The target is an anti-sigma factor antagonist from Bacteroidota.

Target sequence: MNITESKAGEINIVSIEGRLDTTNYGELEHHLSSLTDNDEVQILLDLSQLEYISSSGLRILLMFLKKIKAAEGRFMLCSMSNDIKEIFEISGFINIFEIFDDQEAALK

Starting antibody Fv, with heavy (H:) and light (L:) chains each numbered sequentially: VH: EVQLVESGGGLVQPGGSLRLSCAASGFSSDDIFLHWVRQAPGKGLEWVASIILAVGLTSYADSVKGRFTISADTSKNTAYLQMNSLRAEDTAVYYCAREYSDSEYYSPLLYSYYWGQGTLVTVSS VL: DIQMTQSPSSLSASVGDRVTITCRASQSISDDEFAWYQQKPGKAPKLLIYSGSLLQSGVPSRFSGSRSGTDFTLTISSLQPEDFATYYCQQSLLFKGLTFGQGTKVELK

Folding the sequences together gives this model.
Amino acid sequence: MNITESKAGEINIVSIEGRLDTTNYGELEHHLSSLTDNDEVQILLDLSQLEYISSSGLRILLMFLKKIKAAEGRFMLCSMSNDIKEIFEISGFINIFEIFDDQEAALK
Amino acid sequence: EVQLVESGGGLVQPGGSLRLSCAASGFSSDDIFLHWVRQAPGKGLEWVASIILAVGLTSYADSVKGRFTISADTSKNTAYLQMNSLRAEDTAVYYCAREYSDSEYYSPLLYSYYWGQGTLVTVSS
Amino acid sequence: DIQMTQSPSSLSASVGDRVTITCRASQSISDDEFAWYQQKPGKAPKLLIYSGSLLQSGVPSRFSGSRSGTDFTLTISSLQPEDFATYYCQQSLLFKGLTFGQGTKVELK
Repeated sequence: MNITESKAGEINIVSIEGRLDTTNYGELEHHLSSLTDNDEVQILLDLSQLEYISSSGLRILLMFLKKIKAAEGRFMLCSMSNDIKEIFEISGFINIFEIFDDQEAALK
Repeated sequence: EVQLVESGGGLVQPGGSLRLSCAASGFSSDDIFLHWVRQAPGKGLEWVASIILAVGLTSYADSVKGRFTISADTSKNTAYLQMNSLRAEDTAVYYCAREYSDSEYYSPLLYSYYWGQGTLVTVSS
Repeated sequence: DIQMTQSPSSLSASVGDRVTITCRASQSISDDEFAWYQQKPGKAPKLLIYSGSLLQSGVPSRFSGSRSGTDFTLTISSLQPEDFATYYCQQSLLFKGLTFGQGTKVELK
């Protein structure tokens, strides 16, 4: 898994490439915790390069949604493939997260 | 010291109802991520229902869908299984099982570390 | 719908024997969706292995899990008296539910 970070105004953009599963969820957890521990709670997760997400990956996203909402922040997702979007629909997560077609839509 | 205690089992006639409780203590998280798993006498383990209270997600085995309802109360750290329209094949020991949870409500891992002792439900005329 | 086919359904073994139990998933699943449990009569199940091969804290190192394709294997390298029990594999899919194998009873020969 490859994680890159950039910033657009006050929004921290975290991009994930590859797989998010049991073997690597800690890497994403570390990146997002570093942001939230420093009161950077405006976060856009770019999923355009995400090839796979396991139940472990979905649970990390849920953890940070709760954490960021408690800090009165905003946790946004964008650029899901059809396969990833189907997983979110089946799990019911499509109705819990703010999901955008791409970064441009999320940053408006 | 983490504990799960099931209660509410007993003898009930076919078509009857019963409400099981699973009281938790020693958990640091208020969120409830919990499974009900049953075991008929001399048989294997069968999943019944699951809840993740924080996001309102519930799921049910096909054999109980429409008859059983899982719910939870964070103020009591307790989950419930409402069982309606009971049938003879629902006779089993019912376990509650909870995923490991530290100070956050998450383990990203899907396994049941904590189990209660079970409560027996007998559905018989 | 994933089916978990566990084999054998029972086996007899002596203390010191190497025991192997196999669980086959009907389709490919992620390792983080798979676990092994031990259950003794009158007791609740106990977690042994999670994520296909990770040993739970307090579980003796003679227990191990491995994977080849859709086949998951629990191995006890040298069976001890306390290991006579029933073993279950379990799969979990995306908060949609759990599936258990039918169990393998390990008995004293």

Every structure and binding effect here is a model's prediction, and none is an experimental finding.

## Design 1

We put glycine in place of H:Ser107, a CDR-H3 residue with no steady target contact. Does this variant weaken or strengthen the predicted association? It does neither, and the starting design remains the current lead.

The glycine backbone hydrogen-bonds to the target's Arg59, and H:Leu109 also settles against that arginine. Perhaps the cost of a more flexible loop offsets these contacts.

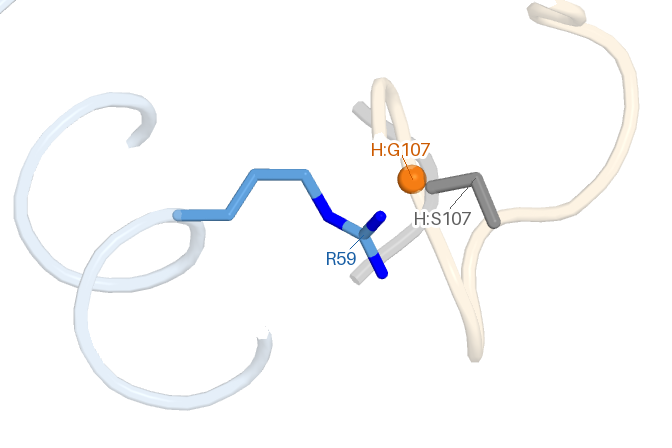
Glycine in place of H:Ser107 near Arg59, with the old side chain gray, the new residue orange and the target blue. Here and below, any dashes link polar atoms that lie close in one sampled model; the text counts only contacts that most of the models share.

## Design 2

Tyrosine goes in place of L:Asp32 in CDR-L1, and valine in place of L:Phe95 in CDR-L3. The aspartate hydrogen-bonds to the target's Thr22, Ser54 and Ser56; the phenylalanine lies against its Leu58 and Phe93. Should we expect the binder to improve? No, expect a decline.

The model cannot place this variant confidently. Either disrupted hydrogen bonds or reduced hydrophobic contact could be responsible.

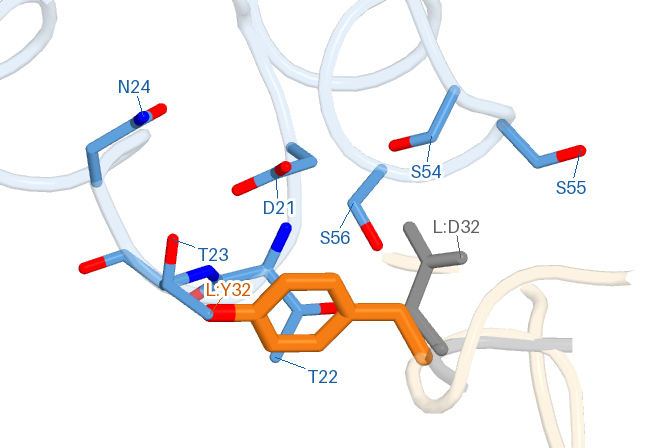
Tyrosine in place of L:Asp32, overlaid on the earlier pose near Thr22, Ser54 and Ser56.

## Design 3

Suppose the current lead acquires only leucine in place of L:Asp32, the partner of those three target hydroxyl residues. Which way would predicted binding move? Downward, most likely.

Again no reliable pose emerges. Leucine is close to aspartate in size but its side chain cannot hydrogen-bond, suggesting that this site needs the carboxylate's chemistry.

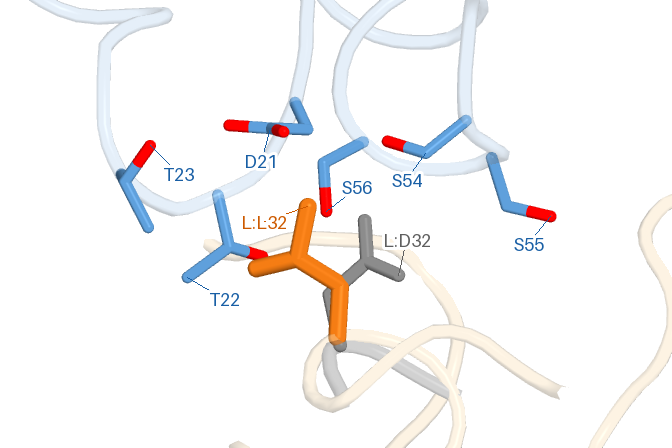
Leucine in place of L:Asp32, overlaid on the earlier pose near Thr22, Ser54 and Ser56.

## Design 4

We try tryptophan in place of H:Phe33, which rests on the target's Arg59 from CDR-H1, and asparagine in place of H:Tyr105, which grazes its Met63. Do they confer improved recognition? No, predicted recognition is essentially unaffected.

In a shifted pose, tryptophan keeps the Arg59 contact and asparagine finds no steady partner. H:Pro108 and H:Tyr111 also reach Arg59, and H:Asp31 forms a salt bridge with the target's Lys66. Either aromatic ring seems able to support the arginine.

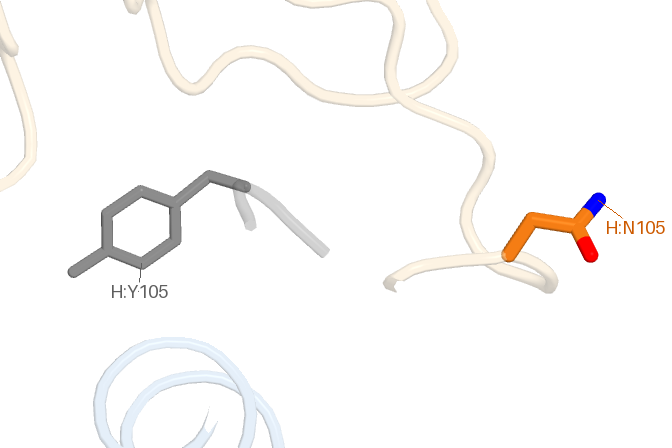
Asparagine in place of H:Tyr105, with the old binder overlaid on the new pose and no target residue close enough to draw.

## Design 5

Isoleucine goes in place of H:Glu104, which has no steady contact, and valine in place of L:Leu94, which touches the target's Ser55 and Leu58 and hydrogen-bonds to Ser55 through its backbone. Does the modelled association weaken or strengthen? It weakens.

The pose is too uncertain to explain why. Both new residues branch close to the backbone, which might strain either loop.

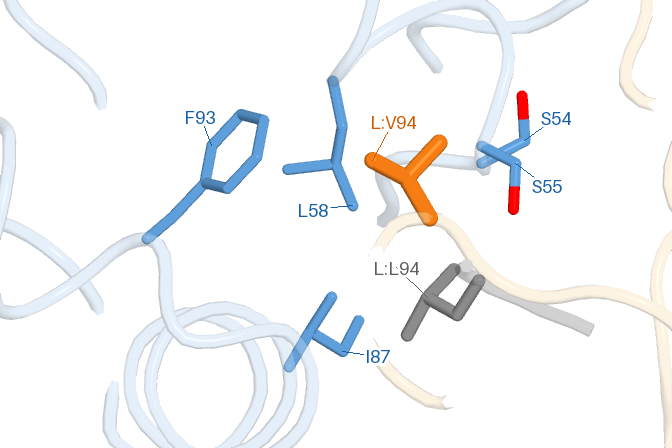
Valine in place of L:Leu94, near Ser55, Leu58 and Ile87.

## Design 6

Within CDR-H3 we put proline in place of H:Tyr106, glycine in place of H:Ser107 and serine in place of H:Pro108. The tyrosine contacts the target's Met63, the old proline its Tyr25, and the old serine nothing steadily. Should we expect improvement? No, the prediction is a decline.

No dependable pose is found. Glycine alone was tolerated, so suspicion falls on the other substitutions or the combination, which removes a ring and probably reshapes the loop.

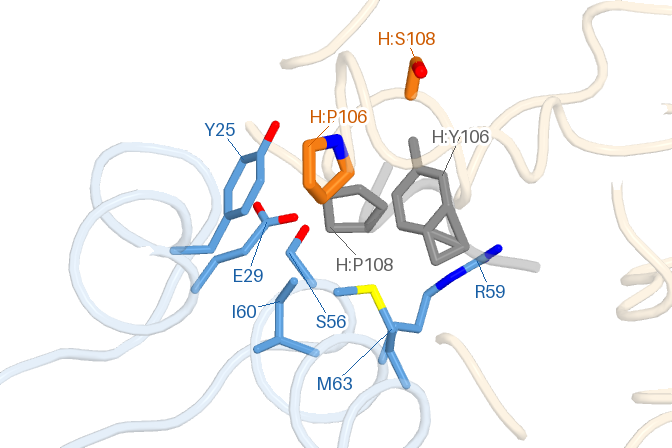
Proline in place of H:Tyr106 and serine in place of H:Pro108, overlaid on the earlier pose near Tyr25 and Met63.

## Design 7

Imagine serine in place of H:Asp31 and glycine in place of L:Ser51, residues that only brush the target's Lys66 and Thr22, respectively. Where would predicted binding move? Probably nowhere.

The new serine's backbone hydrogen-bonds to Lys66, while glycine has no steady contact. H:Ile32 gains the target's Met63, but H:Val55 loses its Leu62 and L:Leu94 its Leu58. These exchanges may simply cancel.

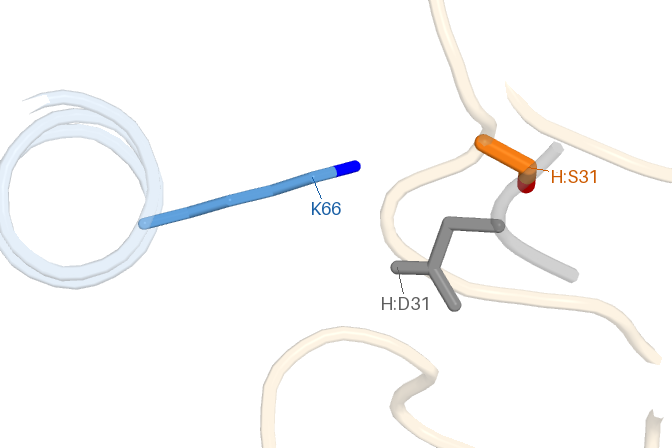
Serine in place of H:Asp31, near Lys66.

## Design 8

We put tryptophan in place of H:Glu99, which forms a salt bridge with the target's Arg59, and asparagine in place of the hydrogen-bonding L:Asp32. Is predicted recognition improved? No, it worsens.

The model settles on no trustworthy pose. Both substitutions remove a negative charge from a polar contact, a plausible cause, though we cannot divide the blame.

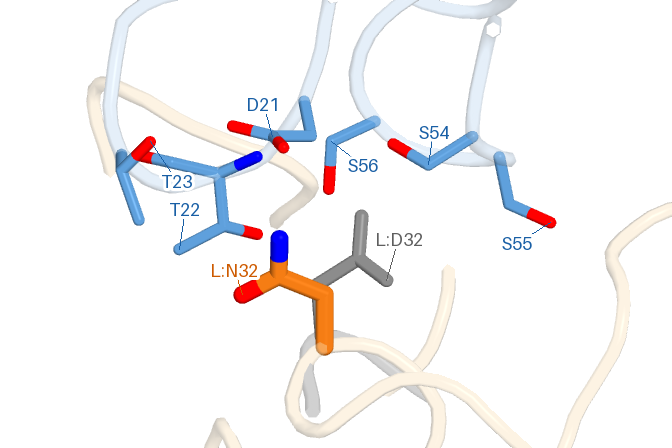
Asparagine in place of L:Asp32, overlaid on the earlier pose near Thr22, Ser54 and Ser56.

## Design 9

Arginine goes in place of L:Leu93, a CDR-L3 residue that just reaches the target's Ser55. Does this weaken or strengthen the computed association? It strengthens it, and this design becomes the current lead.

Arginine only skims the target's Tyr52 and Ser55, but the pose shifts, and L:Leu94 trades Leu58 for Ile90 and Ser91 on the target. The benefit may come from this reseating of the loop.

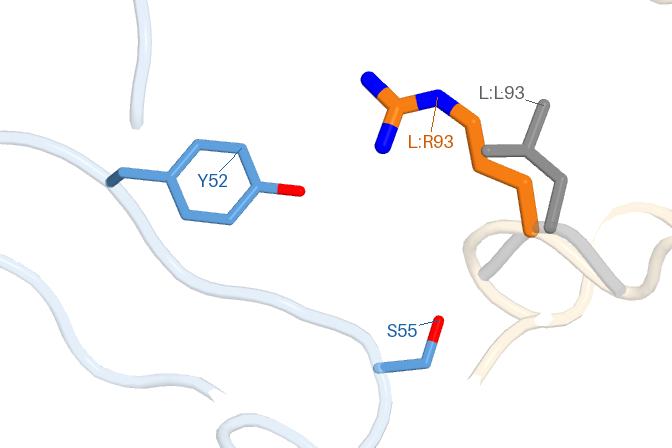
Arginine in place of L:Leu93, near Tyr52 and Ser55.

## Design 10

We introduce valine in place of H:Ser107, now lightly touching the target's Arg59, and glutamate in place of L:Asp32, which contacts its Thr22 and hydrogen-bonds to Ser54 and Ser56. Should we expect a better binder? No, expect a steep decline.

No convincing pose remains. Glutamate keeps the charge but adds a carbon, which may misplace the carboxylate; this pair alone cannot exclude valine as the cause.

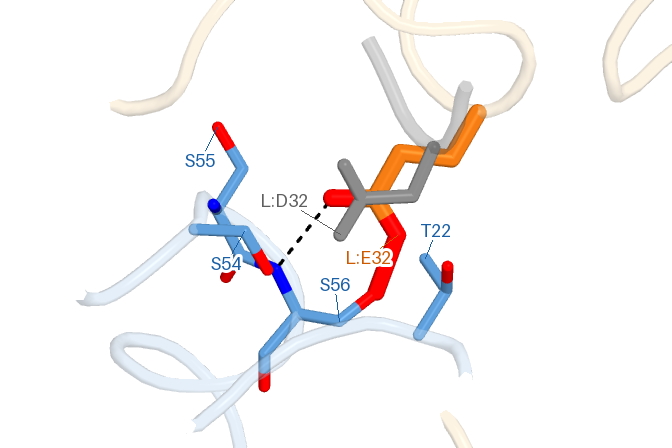
Glutamate in place of L:Asp32, near Thr22, Ser54 and Ser56.

## Design 11

Suppose the current lead acquires tyrosine in place of H:Ile32, arginine in place of H:Tyr100 and glutamate in place of H:Pro108, none of which now holds a steady target contact. Which way would predicted binding go? Upward, most likely, and all three are carried forward.

The new residues make no steady contacts either. H:Ile52 gains the target's Phe93 and H:Tyr106 its Tyr25, while H:Tyr105 leaves Met63 and H:Leu110 leaves Ser55. The effect is presumably indirect, and no single substitution can be credited.

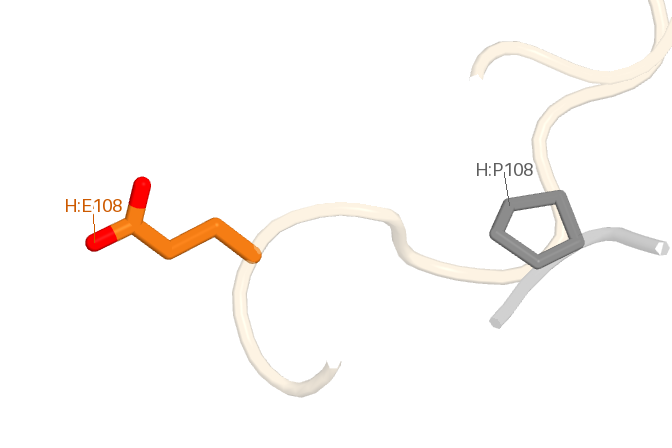
Glutamate in place of H:Pro108, with the old binder overlaid on the new pose and no target residue close enough to draw.

## Design 12

Serine goes in place of H:Leu57 in CDR-H2, and phenylalanine in place of H:Tyr106. The leucine covers the target's Gly92 and Phe93; the tyrosine lies against its Tyr25, Ile60 and Met63. Does recognition improve? No, it is predicted to worsen greatly.

The complex cannot be modelled with confidence. Losing leucine's hydrophobic surface, tyrosine's hydroxyl, or both could account for this.

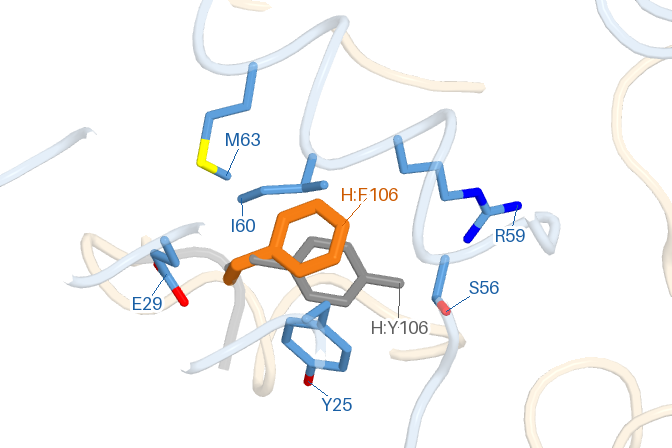
Phenylalanine in place of H:Tyr106, near Tyr25, Glu29, Ile60 and Met63.

## Design 13

We put alanine in place of L:Leu94, which now contacts the target's Ile87 and Ile90 and retains its backbone hydrogen bond to Ser55. Is the predicted association weaker or stronger? Stronger, so this becomes the current lead.

Alanine keeps that bond and Ile90. L:Glu33 now touches the target's Ser54, and both it and the L:Ser92 backbone hydrogen-bond to Ser55. A small, unbranched side chain probably lets the light chain sit closer, a benefit valine may be too bulky to offer.

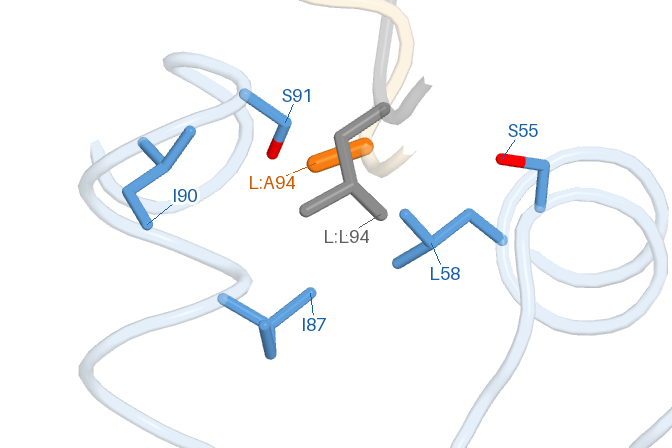
Alanine in place of L:Leu94, near Ser55, Ile87 and Ile90.

## Design 14

Phenylalanine goes in place of H:Leu110, which lightly touches the target's Ser55, Ser56 and Arg59. Should we expect improvement? No, the model expects a decline.

The ring rests on Arg59, and H:Asp31 gains a salt bridge with the target's Lys66. Those contacts do not explain the loss; possibly a rigid ring fits poorly beside the serines.

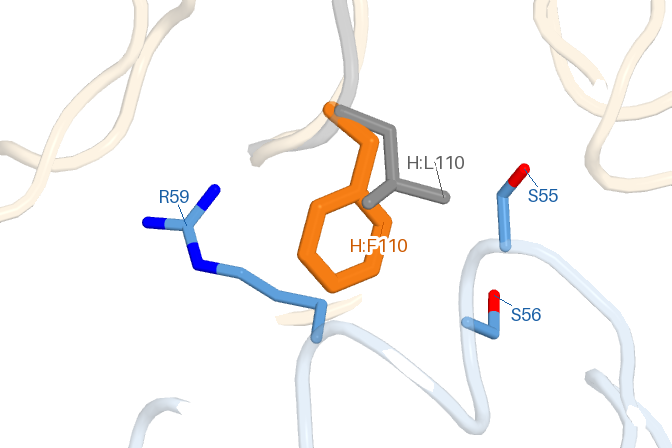
Phenylalanine in place of H:Leu110, near Ser55, Ser56 and Arg59.

## Design 15

Consider methionine in place of that same H:Leu110, with phenylalanine in place of H:Tyr32, which now contacts the target's Leu62 and Met63. Which way would predicted binding move? It probably stays flat, and the current lead stands.

Methionine nestles against the target's Ser55 and Ser56, phenylalanine meets Arg59, and the H:Asp31 bridge to Lys66 reappears. A flexible chain may suit position H:110 better than a ring, although the second substitution clouds the comparison.

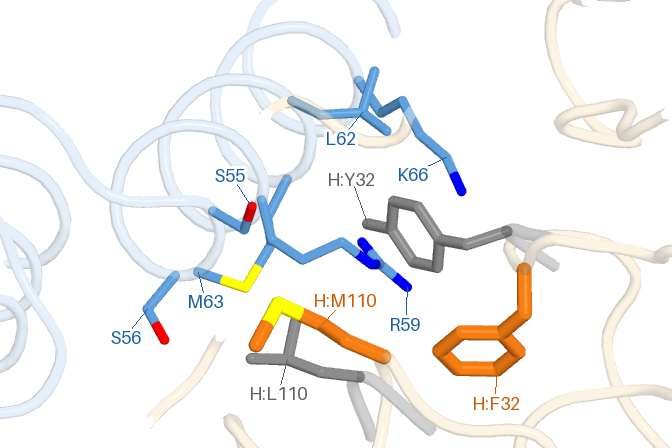
Methionine in place of H:Leu110 and phenylalanine in place of H:Tyr32, near Ser55, Ser56, Arg59, Leu62 and Met63.

## Design 16

We try valine in place of H:Ser107, now grazing the target's Thr22 and Tyr25, and leucine in place of L:Phe95, which contacts its Ser55, Leu58, Arg59 and Phe93. Do they confer improved recognition? Yes, predicted recognition improves, and both join the current lead.

Valine keeps the same light contacts, and leucine keeps all but Arg59. Leucine might fit the hydrophobic patch more comfortably, or valine might steady its loop; the contacts do not settle it.

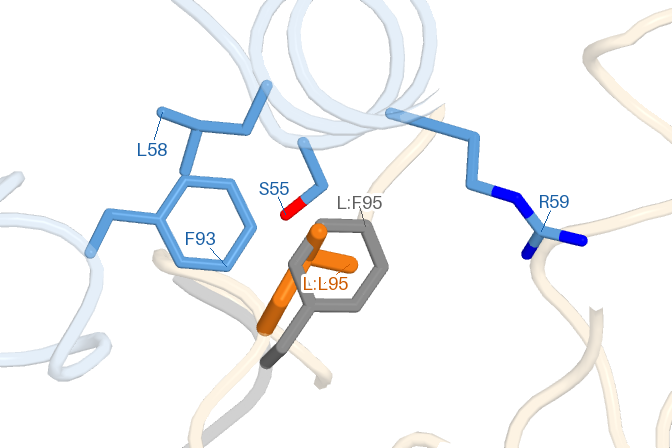
Leucine in place of L:Phe95, near Ser55, Leu58, Arg59 and Phe93.

## Design 17

We introduce only glutamate in place of L:Asp32, which still touches the target's Thr22 and hydrogen-bonds to Ser54 and Ser56. Does the modelled association weaken or strengthen? It weakens.

Glutamate preserves the hydrogen bonds but leans on Ser56 instead of Thr22. L:Glu33 and L:Ser92 lose their bonds to the target's Ser55, and L:Glu33 also leaves Ser54. The longer side chain likely holds its neighbors away.

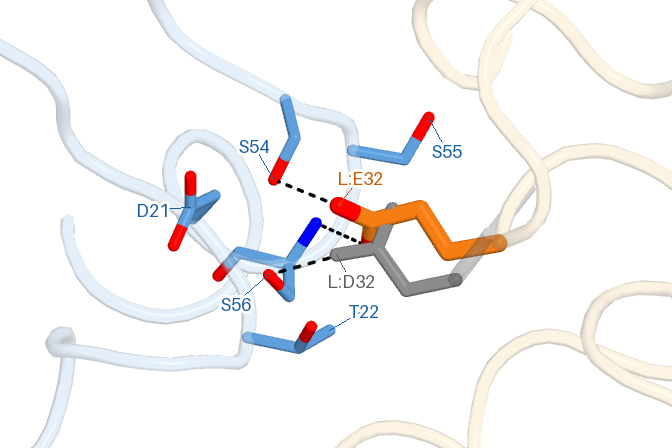
Glutamate in place of L:Asp32, near Thr22, Ser54, Ser55 and Ser56.

## What the predictions favor

Design 16 is the best overall, predicted to bind far better than the start, with a moderately confident interface. It carries H:Tyr32, H:Arg100, H:Val107, H:Glu108, L:Arg93, L:Ala94 and L:Leu95.

Its sequence: VH: EVQLVESGGGLVQPGGSLRLSCAASGFSSDDYFLHWVRQAPGKGLEWVASIILAVGLTSYADSVKGRFTISADTSKNTAYLQMNSLRAEDTAVYYCARERSDSEYYVELLYSYYWGQGTLVTVSS VL: DIQMTQSPSSLSASVGDRVTITCRASQSISDDEFAWYQQKPGKAPKLLIYSGSLLQSGVPSRFSGSRSGTDFTLTISSLQPEDFATYYCQQSRALKGLTFGQGTKVELK

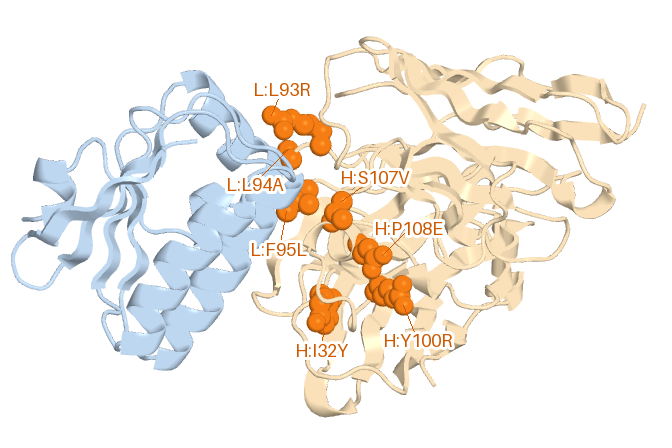
The final complex, with the target pale blue, the binder pale orange and side chains that differ from the start as orange spheres.

The predictions favor a close polar fit around the target's Ser54, Ser55 and Ser56. That means aspartate at L:32 and a small residue at L:94, apparently leaving room for L:Glu33 and L:Ser92 to bond. They also favor arginine at L:93, which in the final model hydrogen-bonds to the target's Tyr52 and the backbone of Ile53.

The target's Leu58, Leu62 and Phe93 are covered by aliphatic side chains at L:95, H:52, H:55 and H:57. Its Arg59 pairs with an acid at H:99 and an aromatic ring at H:33. H:Tyr106 spans its Tyr25, Ile60 and Met63 and hydrogen-bonds to Glu29. These look worth keeping, though none was tested alone.

The predictions argue against replacing L:Asp32, even with glutamate, and against phenylalanine at H:110. Stripping side-chain contacts from H:57, H:99 or H:106 also looks risky, on evidence from combined substitutions only.